A leucine at the very end of the target sequence sat among the strands of this site on UPF0250 protein CMK43_07950, from Cellvibrionales. The binder was a nanobody. All structures and binding effects described here were computed, and none was measured.

Target sequence: MRETPPLLEFPCSYPIKILGEKNPDLREQIVSVIKKHSSTFDDQLTKIRQSRKGRWQSITIVLHATGEHQIKAIYDDLSHNPLVRMVL

Starting nanobody: EVQLAESGGGLVEPGGSLRLSCAASGRTSSYPILGWGRQAPGKQRELVATINIFRPPNYVDSVKGRFTISRDNAKNTVYLQMNSLKPEDTAVYYCNAQRWDSSLDLRSSWGQGTQVTVSS

Predicted structure:
Amino acid sequence: MRETPPLLEFPCSYPIKILGEKNPDLREQIVSVIKKHSSTFDDQLTKIRQSRKGRWQSITIVLHATGEHQIKAIYDDLSHNPLVRMVL
Amino acid sequence: EVQLAESGGGLVEPGGSLRLSCAASGRTSSYPILGWGRQAPGKQRELVATINIFRPPNYVDSVKGRFTISRDNAKNTVYLQMNSLKPEDTAVYYCNAQRWDSSLDLRSSWGQGTQVTVSS
């Protein structure tokens, strides 16, 4: 059973790492989801890492998080994307 | 730094269940993302389940619906309930803890591992 961890104080910088397939559309799809839920998203902080020989990439974004519901909504949207393996 | 100690591995028949436990100690509050990875023979280690604040647990497709990750913050312990086990789940299972560094990269700490063998 999971207990609620200590609450974050909002607003805050909240990094999210997305593990997904190497696909040129993935970054754009992630950015689209973030912008749907955040009017202040700064894509300049986005980092992309690719596996040397594998089929995977990671994309890290920094959300200006304004509340729990926003983070959960972003997670839900990203988790339904077939190119996304995990959201960390 | 964090120390991770896994337990609960073993030999089980297909369709069976096991519950893995991972006791975390040390600077546990610095590691917001907990999880489990596994390494099957001849394969690379892969994360299979993670748990983080404000999000439902996340699973890779191959274990979704069969594995459940949970956390007991009072005990600094994370669990992996594994049901409907298949021979392809045979692997060394590792507890994983991740923290963000100053460059906003995730840095993993891994436990020593516990063997899970599913044989028919």

Numbering runs sequentially along each chain and follows no antibody scheme. That last leucine, target L88, initially touched binder I33, T50 and L106, one from each CDR. CDR2 also reached the target's helical residues E68, I71 and Y75, while CDR3 lay against strand residues including P15, K17, K47 and R49. Each variant was made from, and compared with, the best design so far, called the incumbent.

## Variant 1: Q98R

Q98R was predicted to be strongly unfavorable for binding the target. The CDR3 glutamine had only grazed target L88, yet with arginine the nanobody could not be placed reliably. A longer, charged side chain may have been hard to accommodate there, though so light a contact explained little. Q98 stayed.

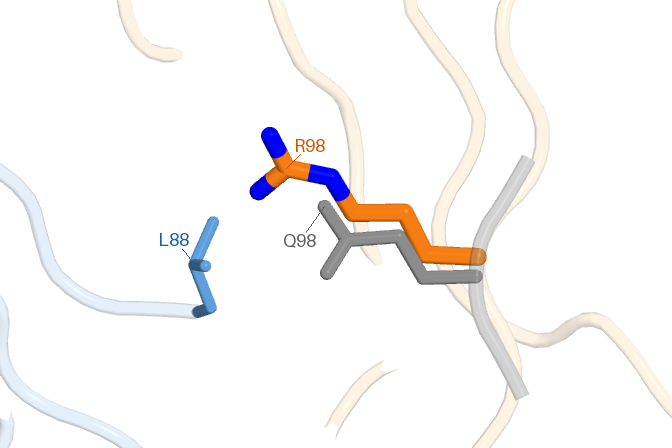
Q98R beside target L88, with the old side chain in gray, the new one in orange and the target in blue. Only one of the repeated predictions is pictured each time, with dashes for its possible hydrogen bonds; some don't hold up in repeat predictions, and the text doesn't count them.

## Variant 2: N58P

The thing to know about N58P is that it left the predicted interaction essentially alone. At this CDR2 position, proline rested against target M86 as asparagine had, while binder T50 lost its contact with M86. The ring found no new partner, and the starting design remained the incumbent.

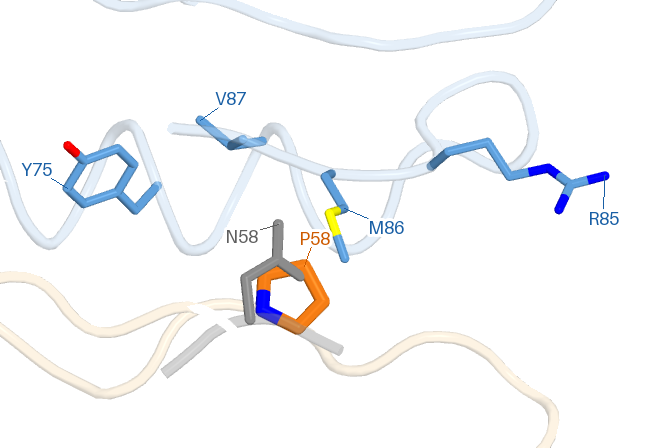
N58P with target Y75, R85, M86 and V87.

## Variant 3: F54K

With F54K, the modelled complex seemed about as tightly bound. The CDR2 phenylalanine had lain against target L8, E68 and I71. Lysine kept the first two and formed a salt bridge with E68, but binder L47 and W100 lost touch with target M86 and I16, respectively. Gains and losses may have cancelled, and the change was not kept.

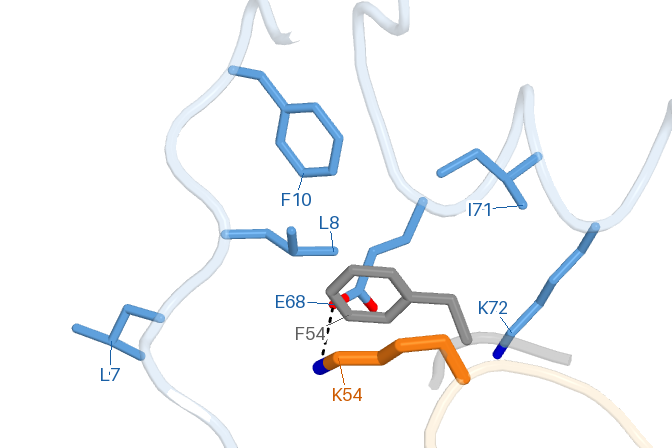
F54K among target L7, L8, F10, E68, I71 and K72.

## Variant 4: L104A

L104A likely disfavored complex formation, according to the prediction. The CDR3 leucine had covered target P15, and the alanine variant had no dependable bound arrangement. A lone methyl group probably could not replace leucine's nonpolar contact with the proline ring, so L104 stayed.

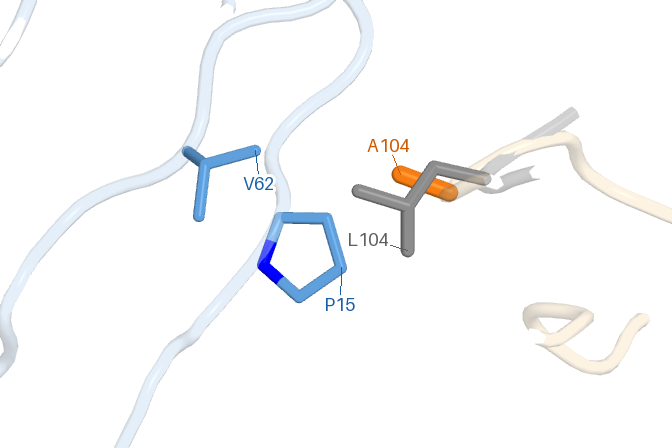
L104A near target P15 and V62.

## Variant 5: F54N

F54N had no appreciable effect on predicted binding. Asparagine only brushed target L8, E68 and I71, where the aromatic ring had packed. That this cost so little suggested phenylalanine was contributing less than its size implied. The incumbent was unchanged.

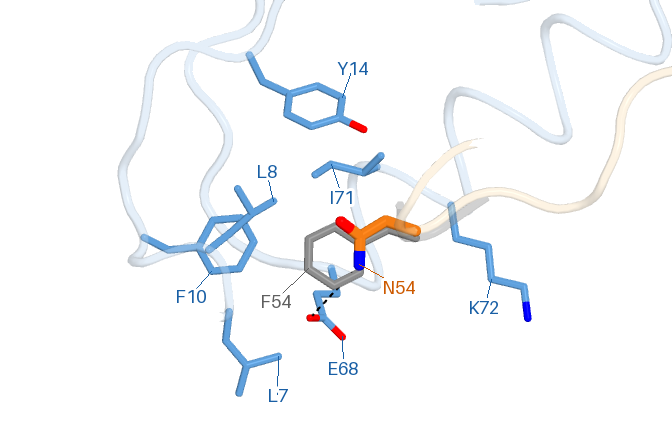
F54N with nearby target residues, including L8, Y14, E68 and I71.

## Variant 6: N52T

N52T left the computed interaction much as it was. The CDR2 asparagine had made only glancing contact with target Y14, and threonine found no consistent partner. There was apparently little to lose here in the starting design, and N52 was retained.

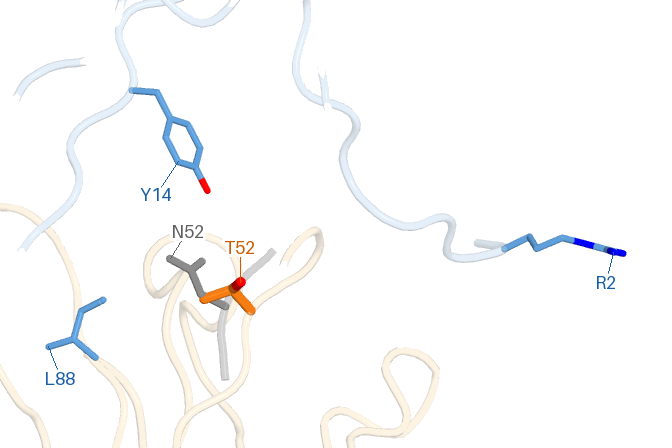
N52T near target R2, Y14 and L88.

## Variant 7: F54L/N58I

With F54L/N58I, the modelled complex seemed more tightly bound. Binder L54 kept target L8 and E68 and exchanged I71 for Y14. Binder I58 held target M86 and added V87, although framework L47 lost its own contact with M86. Aliphatic side chains plausibly suited these largely nonpolar patches, but neither change was tried alone, so the credit belonged to the pair. Both were carried forward in the new incumbent.

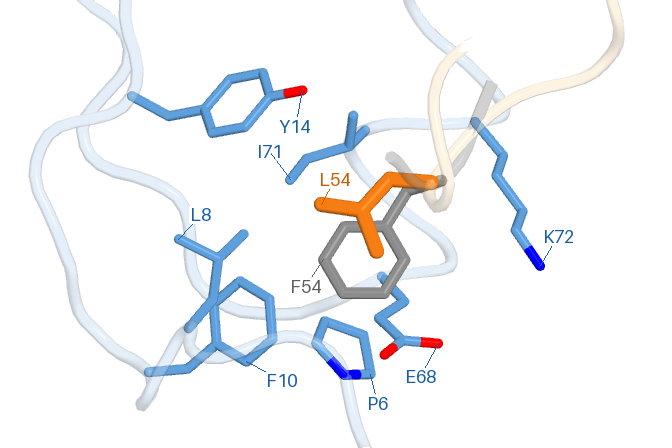
F54L among target residues including L8, Y14, E68 and I71.

## Variant 8: L106I

L106I was predicted to disfavor complex formation severely. The CDR3 leucine had nestled against target K17 and L88, and its isomer yielded no trustworthy placement. Isoleucine is similarly hydrophobic but branches closer to the backbone, so shape was the likely problem. The change was dropped.

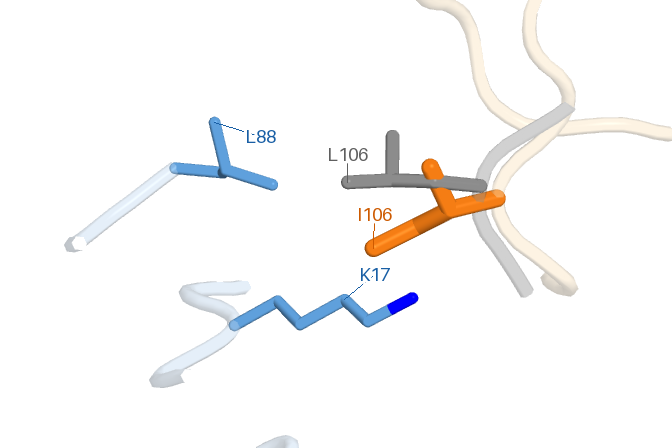
L106I laid onto the earlier design's pose, beside target K17 and L88.

## Variant 9: I33W/D105N

For predicted binding, I33W/D105N was highly unfavorable. In the incumbent, CDR1 I33 touched target L88, and CDR3 D105 formed salt bridges with target K47 and R49. The variant's binding geometry was uncertain. Tryptophan may have crowded L88 while asparagine removed the charge pairing, but this result could not separate the two effects. Neither change was kept.

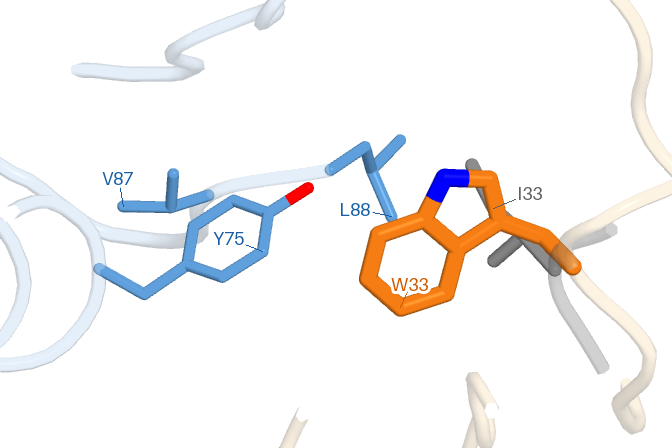
I33W with target Y75, V87 and L88.

## Variant 10: L54I/S103N

The point about L54I/S103N is that it left the predicted interaction roughly where it was. Binder I54 kept target L8 and E68 and touched I71 in place of Y14. In CDR3, residue 103 hydrogen-bonded to target K47 through its own backbone, which probably explained why the bond survived a new side chain. The incumbent stood.

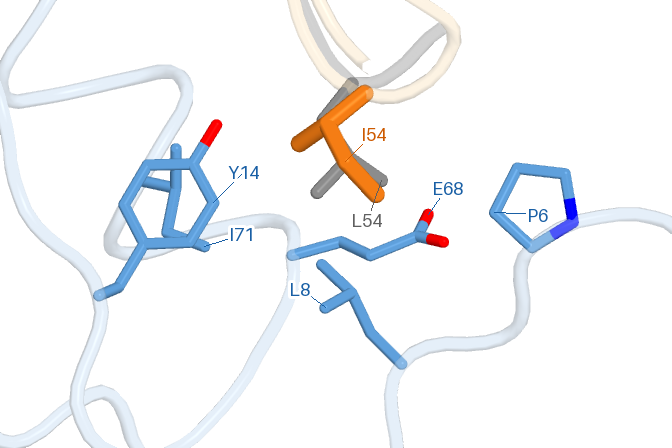
L54I among target P6, L8, Y14, E68 and I71.

## Variant 11: L54D

With L54D, the complex seemed far more loosely bound in the prediction, and no reliable structure emerged. Leucine had sat against target L8, Y14 and E68. Since lysine and asparagine had been tolerated here in the starting design, polarity alone was an unlikely cause. Repulsion between aspartate and target E68 fitted the evidence better. L54 stayed.

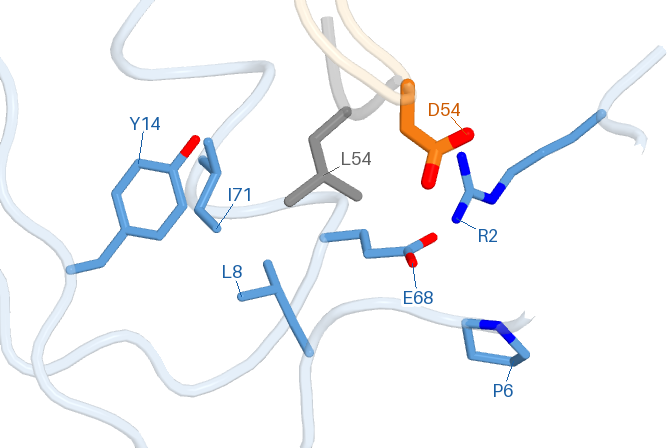
L54D with target residues including L8, Y14, E68 and I71.

## Variant 12: L104N/L106V

L104N/L106V was expected to hinder complex formation greatly. The two CDR3 leucines had covered target P15, K17 and L88, and without them the nanobody's position was unresolved. One replacement was polar and the other shorter and branched near the backbone. Both positions had already proved sensitive, so either change could have been responsible, and both were discarded.

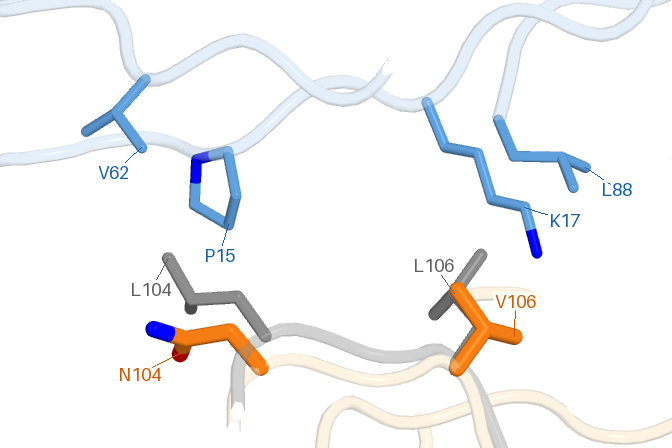
L104N/L106V laid onto the earlier design's pose, with target P15, K17, V62 and L88.

## Variant 13: I33W/D105S

I33W/D105S was computed to be very unfavorable for binding, and the incumbent held. Again a bulky ring replaced the isoleucine against target L88, a neutral residue replaced the partner of target K47 and R49, and no credible complex resulted. Serine did not rescue the combination, but the tryptophan's share of the loss remained unisolated.

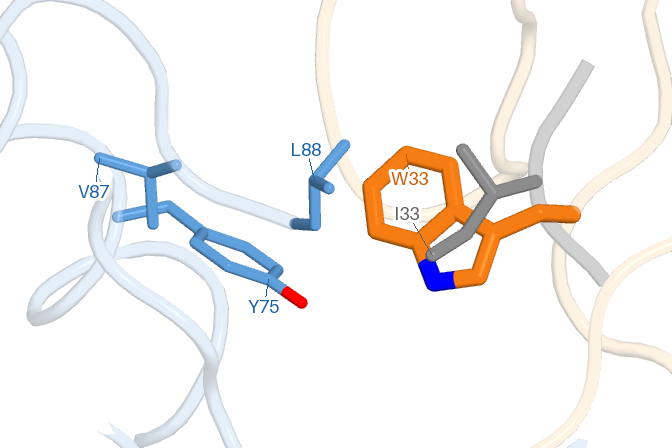
I33W beside target Y75, V87 and L88.

## Variant 14: L106W

The thing to know about L106W is that it sharply weakened the predicted interaction. The nanobody could not be positioned with confidence, perhaps because an indole did not fit where leucine met target K17 and L88. Together with the isoleucine result, this suggested a need for leucine's particular shape, and L106 was kept.

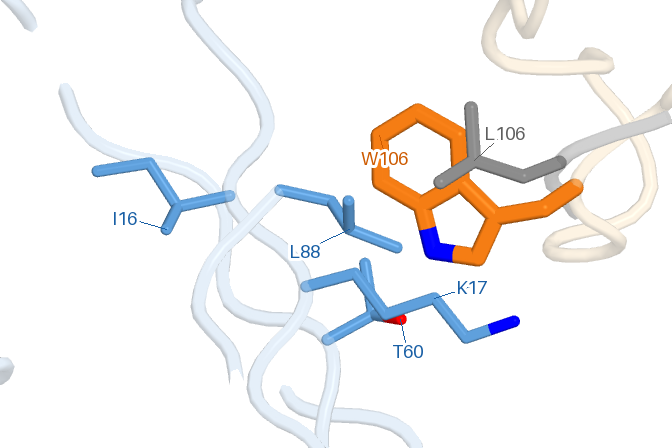
L106W laid onto the earlier design's pose, near target I16, K17, T60 and L88.

## Variant 15: P56I

With P56I, the modelled complex seemed much more tightly bound. This CDR2 proline had touched target Y75 in the starting design but had no steady contact in the incumbent. Isoleucine lay against I71, K72 and Y75 on the target helix. Nearby, binder N52 gained a hydrogen bond to target Y14, while binder L54 and R55 stopped packing against target Y14 and Y75, respectively.

The gain probably came from covering nonpolar helix surface, perhaps helped by the loop resettling once proline's backbone constraint was gone. This variant became the incumbent.

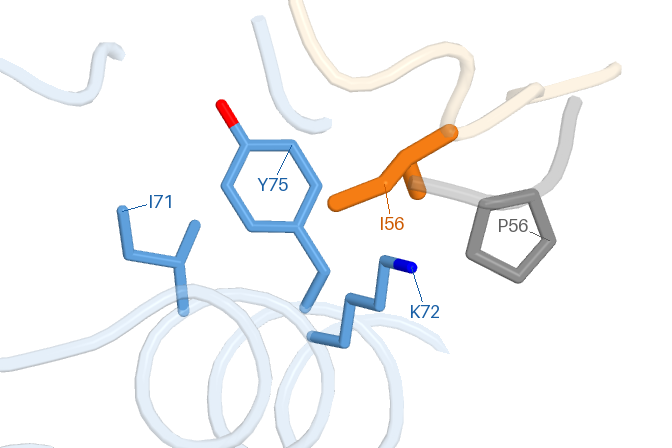
P56I with target I71, K72 and Y75.

## Variant 16: I58Q

I58Q likely favored complex formation, by the computed comparison. Isoleucine had leaned on target Y75, M86 and V87. Glutamine kept only the V87 packing but hydrogen-bonded to target S79 and the backbone of V87. Its amide apparently reached polar partners that the shorter asparagine had not engaged in the starting loop. Q58 was carried forward.

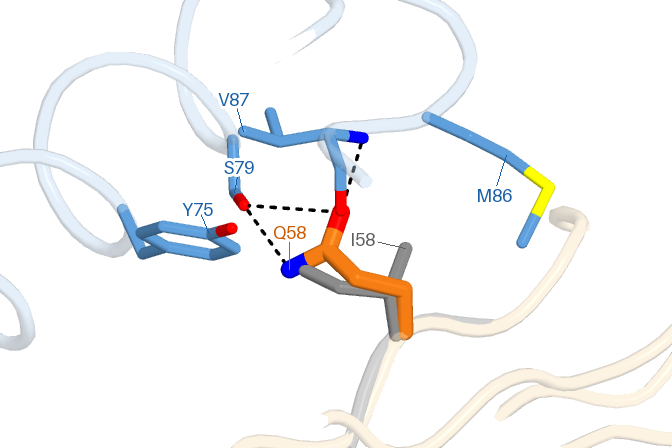
I58Q with target Y75, S79, M86 and V87.

## Variant 17: N52Y/Q58V

N52Y/Q58V was strongly unfavorable for predicted binding and gave no convincing bound structure. By now binder N52 was hydrogen-bonded to target Y14 and Y75, and binder Q58 to target S79 and V87. Valine's side chain cannot make such bonds, and tyrosine may have been too large to stand in for asparagine. The damage could not be assigned to either alone, and both were rejected.

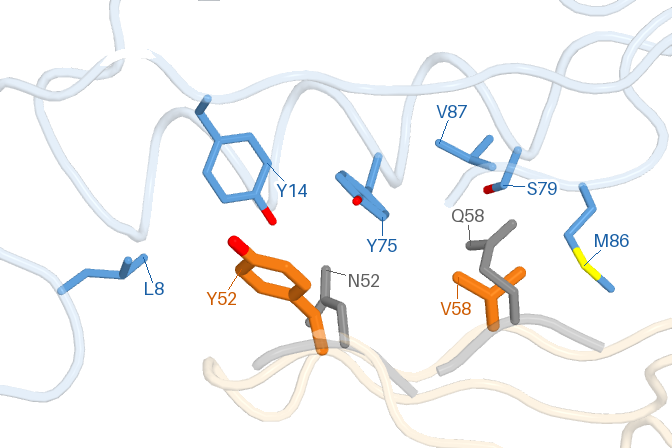
N52Y/Q58V among target L8, Y14, Y75, S79, M86 and V87.

## Variant 18: S103N/D105I

S103N/D105I left the modelled interaction about as strong as before and was not adopted. Binder N103 preserved the backbone hydrogen bond to target K47. Binder I105 gave up the salt bridges to target K47 and R49 and rested against R49 instead. The bridges therefore seemed dispensable, or replaceable by packing. This cast suspicion on I33W in the earlier pairs, although those had a different background and different residues at 105.

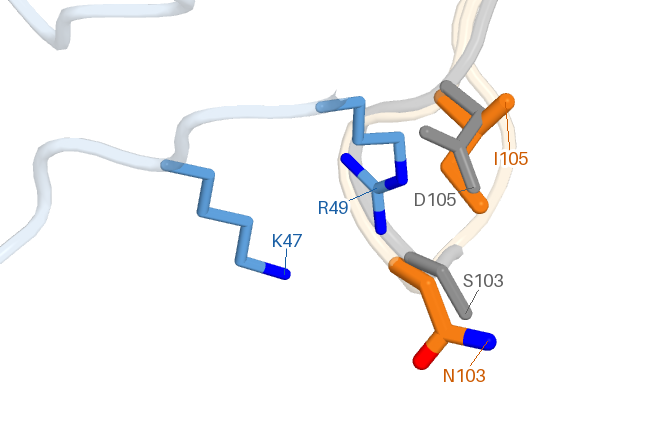
S103N/D105I beside target K47 and R49.

## The final design

The best design overall was variant 16, which carried F54L/P56I/N58Q relative to the start, all in CDR2. It was predicted to bind far better than the starting nanobody, and its interface was modelled with confidence.

Final sequence: EVQLAESGGGLVEPGGSLRLSCAASGRTSSYPILGWGRQAPGKQRELVATINILRIPQYVDSVKGRFTISRDNAKNTVYLQMNSLKPEDTAVYYCNAQRWDSSLDLRSSWGQGTQVTVSS

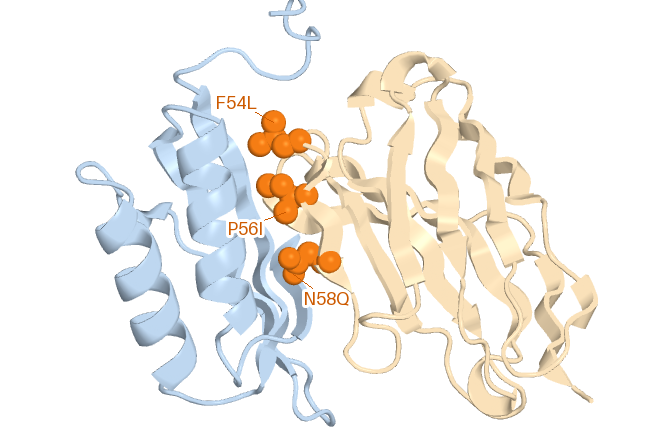
The whole final complex, with the target in pale blue, the binder in pale orange and the side chains that differ from the start as orange spheres.

## What this target wants from a binder

The predictions favored a CDR2 that combined aliphatic packing with well-placed amides. Isoleucine at binder position 56, against target K72 and Y75, gave the largest step. Glutamine at 58 added hydrogen bonds to target S79 and the V87 backbone, and asparagine at 52 bonded to target Y14 and Y75. Binder position 54 ended as leucine but tolerated aromatic, aliphatic, neutral polar and basic side chains.

Against the target's strands, the predictions favored keeping the original nonpolar residues: binder L104 on target P15, binder L106 on target K17 and L88, and probably binder I33 on L88 as well. Binder W100 also lay across these strands but was never varied. Binder positions 103 and 105 looked more forgiving despite their polar contacts.

The predictions argued against aspartate at binder position 54, beside target E68, and against arginine at 98, alanine at 104 and every replacement tried at 106. Large aromatics at 33 or 52 and valine at 58 also looked best avoided, though that evidence came only from paired changes.